The target is a DUF982 domain-containing protein from Limoniibacter endophyticus. Its binding site is mostly helical, with an acidic patch, a basic stretch and some exposed hydrophobic side chains.

Target sequence: MAMSDKPFPQPVSVRVGTLVNRISSTWEALELLTSQWPCPKCARYRKAVAACHDTLDGWASIDKAHCAFVEAAESAGLLTETPPIKGKTPLAI

Starting 72-residue minibinder: DWKAYFKRLDAMPAERGFRLFHDFRKREWARMEKRFGLSDDSPPSPEAQAYMDEFMAYQRALLERYRAWLAQ

In silico complex, binder last:
């Protein structure tokens, strides 16, 4: 059974290289942040790592982790938000 | 030495090590930000980046142990 550890209210799609990762939980966000973050570890990255871990510890809300992760991904230019329409987006979603 | 502390966390039962990491991370993060003069508006220096890369690798290993423990 998939471990649904603190699921996000909405998935966040994050492009790393040519692959789009659909991040649907705080655990998945923290795994991405700690494995292969492709950008410098700036302030929003550092805040996202802290918020995600705090949420898994029960110290923070899922919404805090979700917002912090989105901000880090947005700041790094990794978010993919284009609505899927055939032939409009060159990147896989 | 934060590496020695990680070694002690890895010697504990995984859940306890994961829970104790909370306070340790906050202290070490604050120490790192002060040591390297990190700011909200600029990327960290190469030295600070290398420090964080190494710390994140240890944190990743601790998280993997905790996830493996949860799957038991």
């Amino acid at each position: 059974m998939a471990m649904s550890d603190k699921p996000f209210p909405q998935p966040v799609s994050v492009r790393v290289g040519t692959l789009v990762n659909r991040i649907s939980s705080t655990w998945e966000a923290l795994e991405l942040l700690t494995s292969q973050w492709p950008c410098p570890k700036c302030a929003r990255y550092r805040k996202a790592v802290a918020a995600c871990h705090d949420t898994l510890d029960g110290w923070a809300s899922i919404d805090k982790a979700h917002c912090a992760f989105v901000e880090a991904a947005e700041s790094a230019g990794l978010l993919t938000e284009t609505p899927p329409i055939k032939g409009k987006t060159p990147l896989a979603i | 030495d934060w590496k020695a502390y990680f070694k002690r966390l890895d010697a504990m039962p995984a859940e306890r090590g994961f829970r104790l990491f909370h306070d340790f991370r906050k202290r070490e993060w604050a120490r790192m930000e002060k040591r390297f003069g990190l700011s909200d508006d600029s990327p960290p220096s190469p030295e600070a980046q290398a420090y964080m890369d190494e710390f994140m690798a240890y944190q990743r290993a601790l998280l993997e142990r905790y996830r493996a423990w949860l799957a038991q």

All structures and outcomes here are computed, not measured. Each mutant is made from the current lead, the best design so far, and compared with it.

Binder loop residues Leu38 and Pro44 rest on target Arg46 and Lys41/Cys42, while helix 3's Leu63 meets target Trp27, Leu30 and His53. Would you expect p.Leu38Asp/p.Pro44Met/p.Leu63Tyr to loosen the binder's hold? Yes, the predicted hold loosens. The mutant has no reliable placement on the target, so contacts cannot single out a cause. The starting design stays.

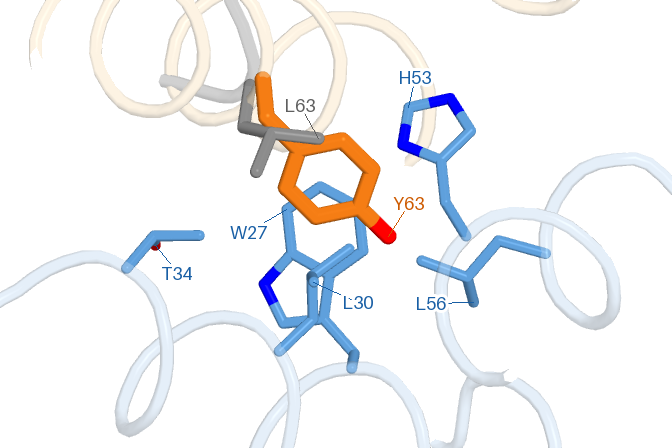
Binder p.Leu63Tyr near target Trp27, Leu30 and His53, with the old side chain gray, the new orange and target residues blue. In every panel, a dashed line is a polar contact in that particular model; only those that persist from model to model count as bonds in the text.

In binder helix 2, Phe18 touches target His53, Leu56 and Asp57, and His22 hydrogen-bonds to target Asp54 and Asp57. Helix 3's Glu64 has no steady partner. Would p.Phe18His/p.His22Arg/p.Glu64Gln bind more weakly or more strongly? More strongly, the prediction says, and it becomes the current lead. His18 grazes target Asp57, Arg22 lies against it, and Gln64 brushes target Glu31. These sparse contacts explain little, though more positive charge may suit the acidic surroundings.

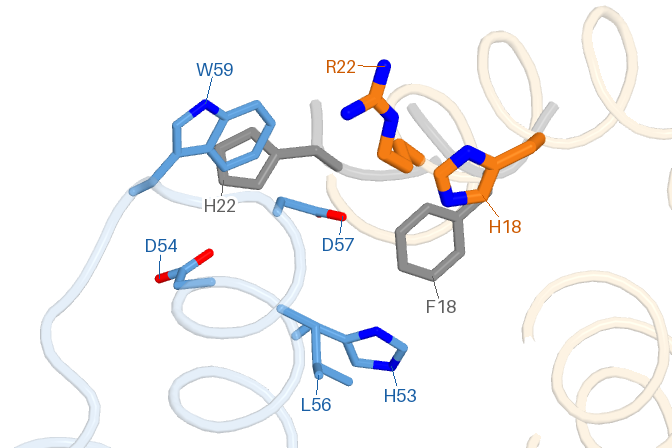
Binder p.His22Arg/p.Phe18His beside target His53, Asp54 and Asp57.

Binder Glu33, in helix 2, forms a salt bridge with target Arg46, which Leu38 also touches, while Gln64 skims target Glu31. Would p.Glu33Leu/p.Leu38His/p.Gln64Ile disrupt binding? Yes, predicted binding is badly disrupted, and no dependable pose emerges. Disturbing two partners of Arg46 at once may be responsible.

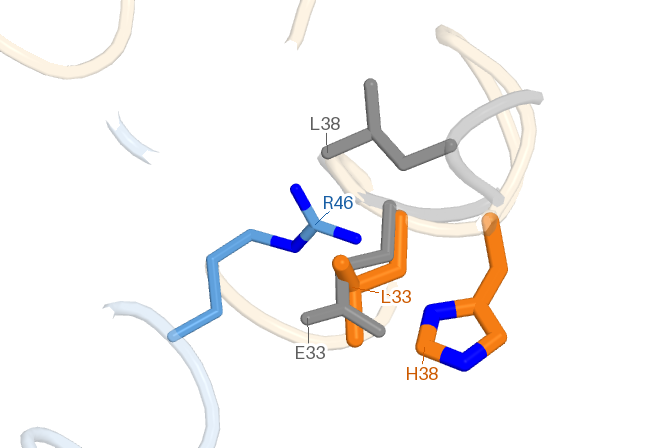
Binder p.Glu33Leu/p.Leu38His beside target Arg46.

Along binder helix 3, Arg60 meets target Thr34 and Ser35, Gln64 grazes target Glu31, and Arg67 touches target Trp27 while pairing with Asp5 and Glu31. Is p.Arg60Phe/p.Gln64Lys/p.Arg67Asn an upgrade or a downgrade? Neither; it is a predicted sideways move and is not kept. All three new side chains touch target Trp27, and Phe60 also covers Leu30, Glu31 and Thr34. Added packing may offset the lost salt bridges.

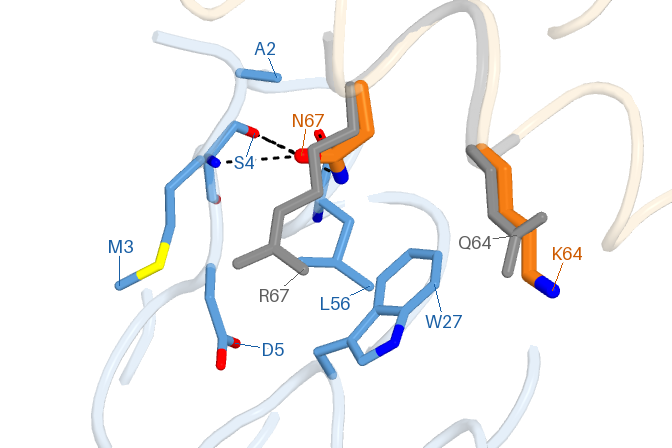
Binder p.Arg67Asn/p.Gln64Lys near target Asp5 and Trp27.

In binder helix 2, Lys26 pairs with target Asp54, and Glu33 with target Arg46. Is p.Lys26Arg/p.Glu33Tyr likely to be harmful? No, it is predicted to be about neutral, and the current lead stands. Arg26 keeps the salt bridge and reaches target Trp59, while Tyr33 hydrogen-bonds to Arg46. Retaining both partners may explain the tie.

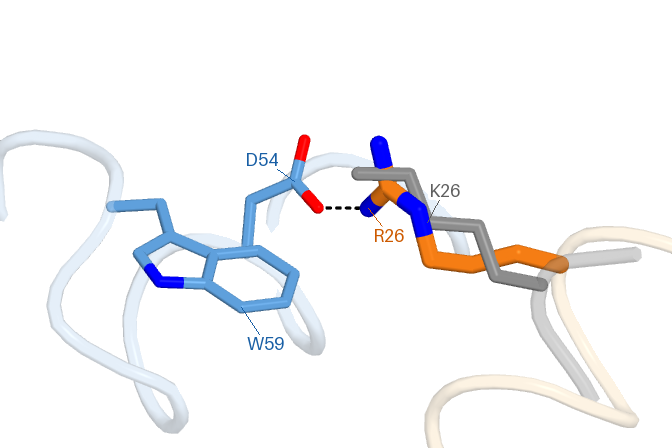
Binder p.Lys26Arg beside target Asp54 and Trp59.

Binder His18 grazes target Asp57. In helix 3, Gln59 hydrogen-bonds to target His53, and Leu70 brushes the target's N-terminus and Trp27. Would you expect p.His18Lys/p.Gln59Met/p.Leu70Ala to loosen the hold? No, the modelled hold tightens greatly, and all three carry forward. Lys18 pairs with target Asp57 and touches Met3, Met59 lies on target Val49 and His53, and Ala70 skims target Ala2 and Met3. Binder Arg22 now pairs with target Asp54. Charge matching and nonpolar packing could both contribute.

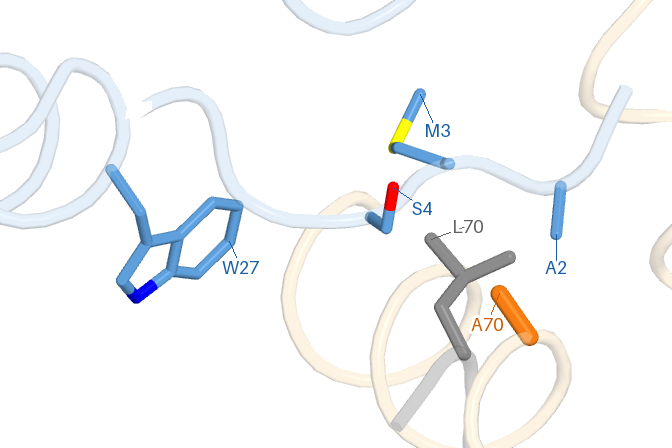
Binder p.Leu70Ala near target Ala2, Met3 and Trp27.

Binder Lys18 pairs with target Asp57. In helix 3, Gln49 touches target Pro40 and hydrogen-bonds to the Lys41 backbone, while Ala61 has no steady contact. Would p.Lys18Tyr/p.Gln49Asp/p.Ala61Arg bind more weakly or more strongly? More weakly, by prediction. Tyr18 trades the salt bridge for a hydrogen bond, Asp49 holds target Lys41 but loses Pro40, and Arg61 finds no partner. Binder Arg22 also leaves target Asp54, so several losses may add up.

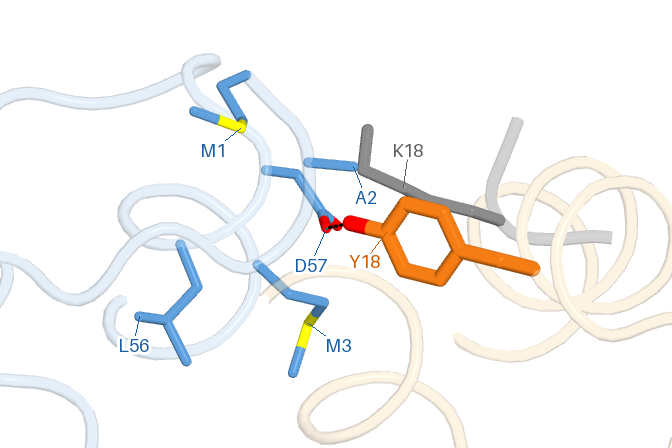
Binder p.Lys18Tyr near target Ala2, Met3 and Asp57.

Binder Trp29, in helix 2, leans on target Arg46 and Val49. Would p.Trp29Glu disrupt binding? No, it enhances predicted binding and joins the current lead. Glu29 only grazes target Ala50, and binder Glu33 loses its salt bridge to target Arg46, so contacts do not explain the gain. Perhaps a smaller, acidic residue sits more comfortably near the target's basic stretch.

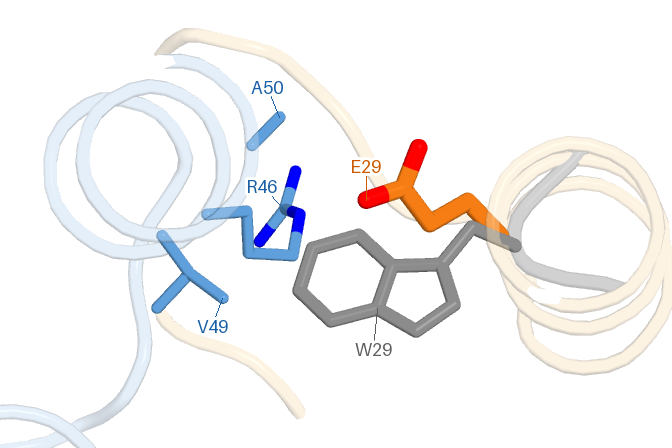
Binder p.Trp29Glu near target Arg46, Val49 and Ala50.

Binder Arg25, in helix 2, touches target Ala50, hydrogen-bonds to His53 and pairs with Asp54. Binder Leu38 rests on target Arg46, and helix 3's Asp53 pairs with target Lys41. Is p.Arg25Pro/p.Leu38Phe/p.Asp53Glu an upgrade or a downgrade? A steep predicted downgrade, with no trustworthy pose. Proline is a plausible suspect because it removes arginine's interactions and tends to break helices.

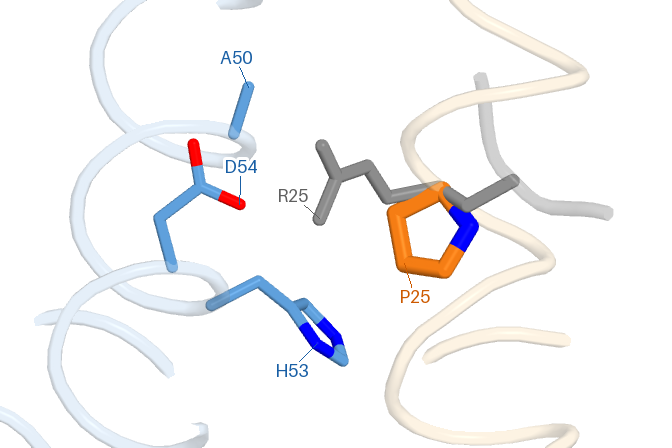
Binder p.Arg25Pro beside target Ala50, His53 and Asp54.

Binder Glu33 now just brushes target Arg46, Gln49 holds target Pro40 and Lys41, and Leu63 meets target Met3, Trp27 and His53. Is p.Glu33Thr/p.Gln49Leu/p.Leu63Glu likely to be harmful? Yes, it is predicted to be very harmful. Thr33 has no steady partner, and Leu49 loses the backbone hydrogen bond. Glu63 hydrogen-bonds to target His53 but puts a charge among Trp27, Leu30 and Leu56, near like-charged Asp57, which is probably costly.

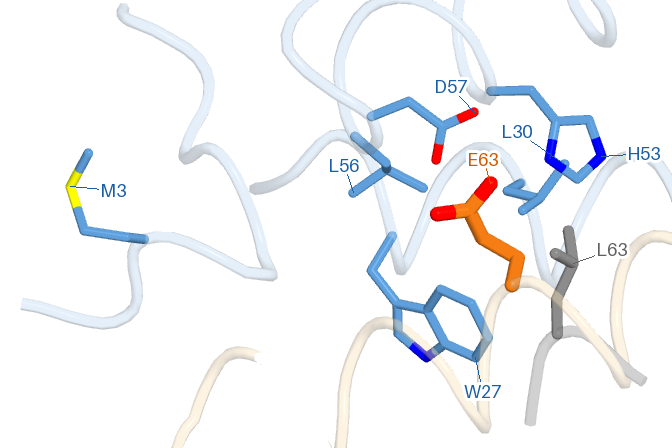
Binder p.Leu63Glu among target Trp27, Leu30, His53 and Asp57.

Binder Lys18 pairs with target Asp57, Arg25 grips target His53 and Asp54, and Leu63 touches target Met3, Trp27 and His53. Would you expect p.Lys18Tyr/p.Arg25Ala/p.Leu63Phe to loosen the hold? Yes, the computed hold loosens sharply. Tyr18 keeps only target Met3, Ala25 has no steady contact, and Phe63 lies on target Trp27, Leu30 and Leu56. Losing Arg25's polar bonds is a likely contributor, though it is not tested alone.

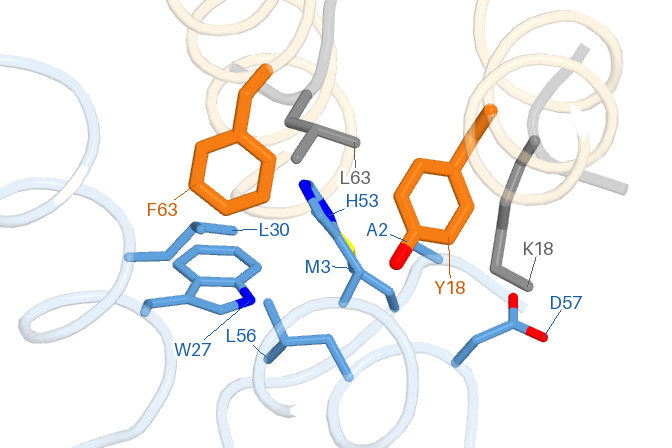
Binder p.Leu63Phe/p.Lys18Tyr near target Met3, Trp27, Leu30 and Asp57.

Binder Phe21, in helix 2, lies against target His53. Would p.Phe21Leu bind more weakly or more strongly? More weakly, the model suggests. Leu21 still touches His53, but binder Arg22 slips off it and binder Lys18 loses its salt bridge to target Asp57. A flat aromatic ring may seat the histidine and its neighbors better.

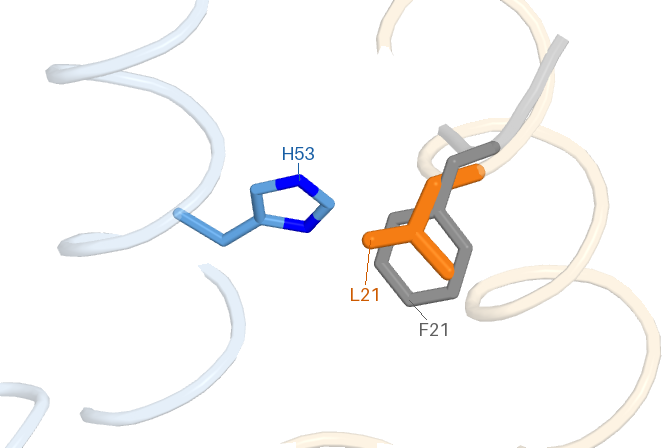
Binder p.Phe21Leu against target His53.

Binder Arg25 bonds to target His53 and Asp54, loop residue Pro43 touches target Pro40, and Arg67 rests on target Trp27. Would p.Arg25Tyr/p.Pro43Lys/p.Arg67Phe disrupt binding? Yes, severely, according to the prediction. Lys43 keeps its partner and Phe67 adds target Met3, but Tyr25 merely lies on target Val49 and Ala50. Bulk apparently cannot replace arginine's polar bonds, although the other substitutions may share the blame.

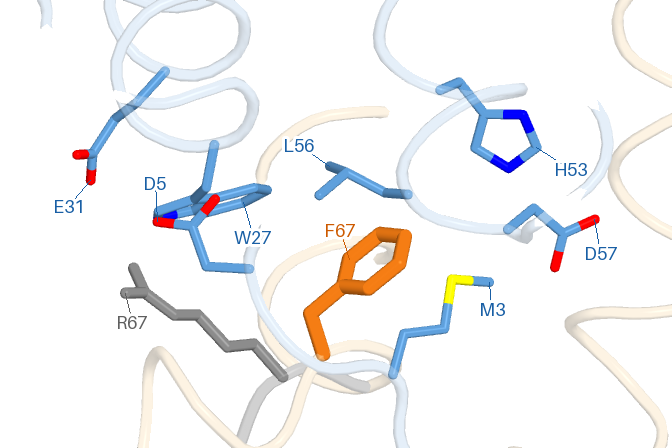
Binder p.Arg67Phe near target Met3, Trp27 and Glu31.

Binder Lys18 pairs with target Asp57, while Leu63 and Arg67 both touch target Trp27. Is p.Lys18Glu/p.Leu63Ile/p.Arg67Met an upgrade or a downgrade? Neither; predicted binding is about level, and the current lead stays. Glu18 sits near like-charged Asp57 but hydrogen-bonds to the target's Met3 backbone. Ile63 adds target Leu30, and Met67 spreads over target Met3, Asp5, Trp27 and Leu56. These gains may balance the repulsion.

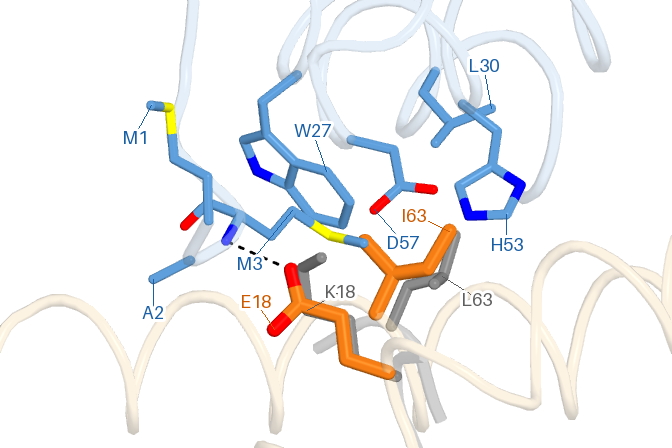
Binder p.Leu63Ile/p.Lys18Glu near target Met3, Trp27, Leu30 and Asp57.

Binder Lys18 touches target Met3 and pairs with Asp57, while helix 3's Met56 meets target Thr34 and Val49. Is p.Lys18His/p.Met56Ile likely to be harmful? No, it is predicted to be beneficial and becomes the current lead. His18 keeps only target Met3, and Ile56 touches target Thr34 and Lys41. Binder Asp40 gains a salt bridge to target Lys47, and binder Trp69 reaches target Met3. The binder may settle into a better fit, though neither substitution can be credited alone.

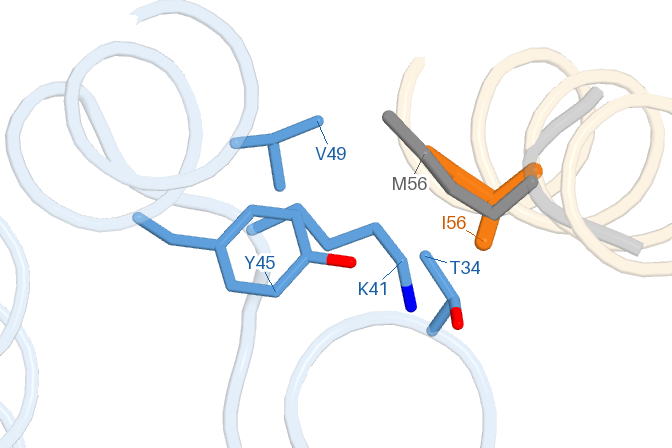
Binder p.Met56Ile near target Thr34, Lys41 and Val49.

Binder Arg22 touches target His53 and Trp59 and pairs with Asp54, while helix 3's Met52 lies on target Lys41 and Arg46. Would you expect p.Arg22His/p.Met52Glu to loosen the hold? Yes, the predicted hold loosens greatly. His22 hydrogen-bonds to target Asp57 but gives up His53 and Asp54. Glu52 pairs with target Arg46 but leaves Lys41, and binder Arg25 loses its hydrogen bond to target His53. The new bonds seem not to repay these losses.

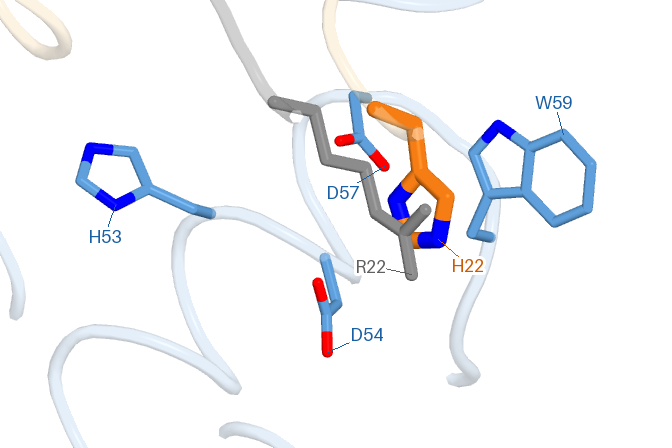
Binder p.Arg22His near target His53, Asp54, Asp57 and Trp59.

The best design overall carries p.Phe18His/p.His22Arg/p.Trp29Glu/p.Met56Ile/p.Gln59Met/p.Glu64Gln/p.Leu70Ala. It has a confidently modelled interface and is predicted to bind far better than the start.

Final sequence: DWKAYFKRLDAMPAERGHRLFRDFRKREEARMEKRFGLSDDSPPSPEAQAYMDEFIAYMRALLQRYRAWAAQ

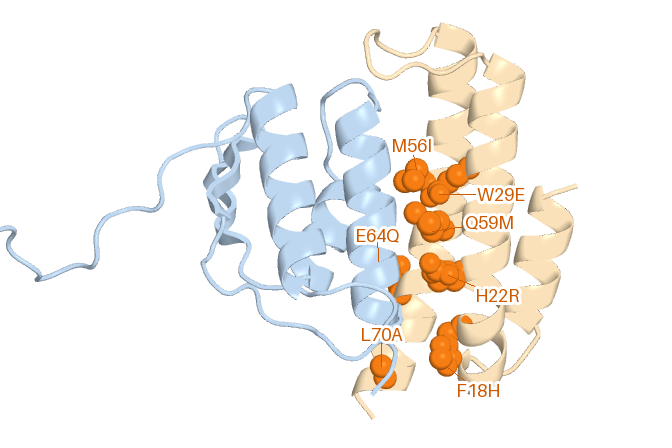
The final complex, with the target pale blue, the binder pale orange and side chains that differ from the start as orange spheres.

The predictions favor arginines at binder positions 22 and 25, engaging target His53 and Asp54, with aromatic Phe21 against His53. They favor an aliphatic side chain at binder 63 on target Trp27 and Leu30, and nonpolar Met52 and Ile56 along target Lys41. That lysine also takes a salt bridge from binder Asp53 and a backbone hydrogen bond from binder Gln49. Binder His18, Tyr66, Trp69 and Ala70 gather around target Met3. Binder positions 18 and 67 accept varied chemistry, and glutamate is preferred to tryptophan at 29.

The predictions discourage leucine at binder 21. They also weigh against replacing binder Arg22, Arg25, Leu38 or Gln49, and against acidic or aromatic residues at 63, although that evidence comes only from combined substitutions.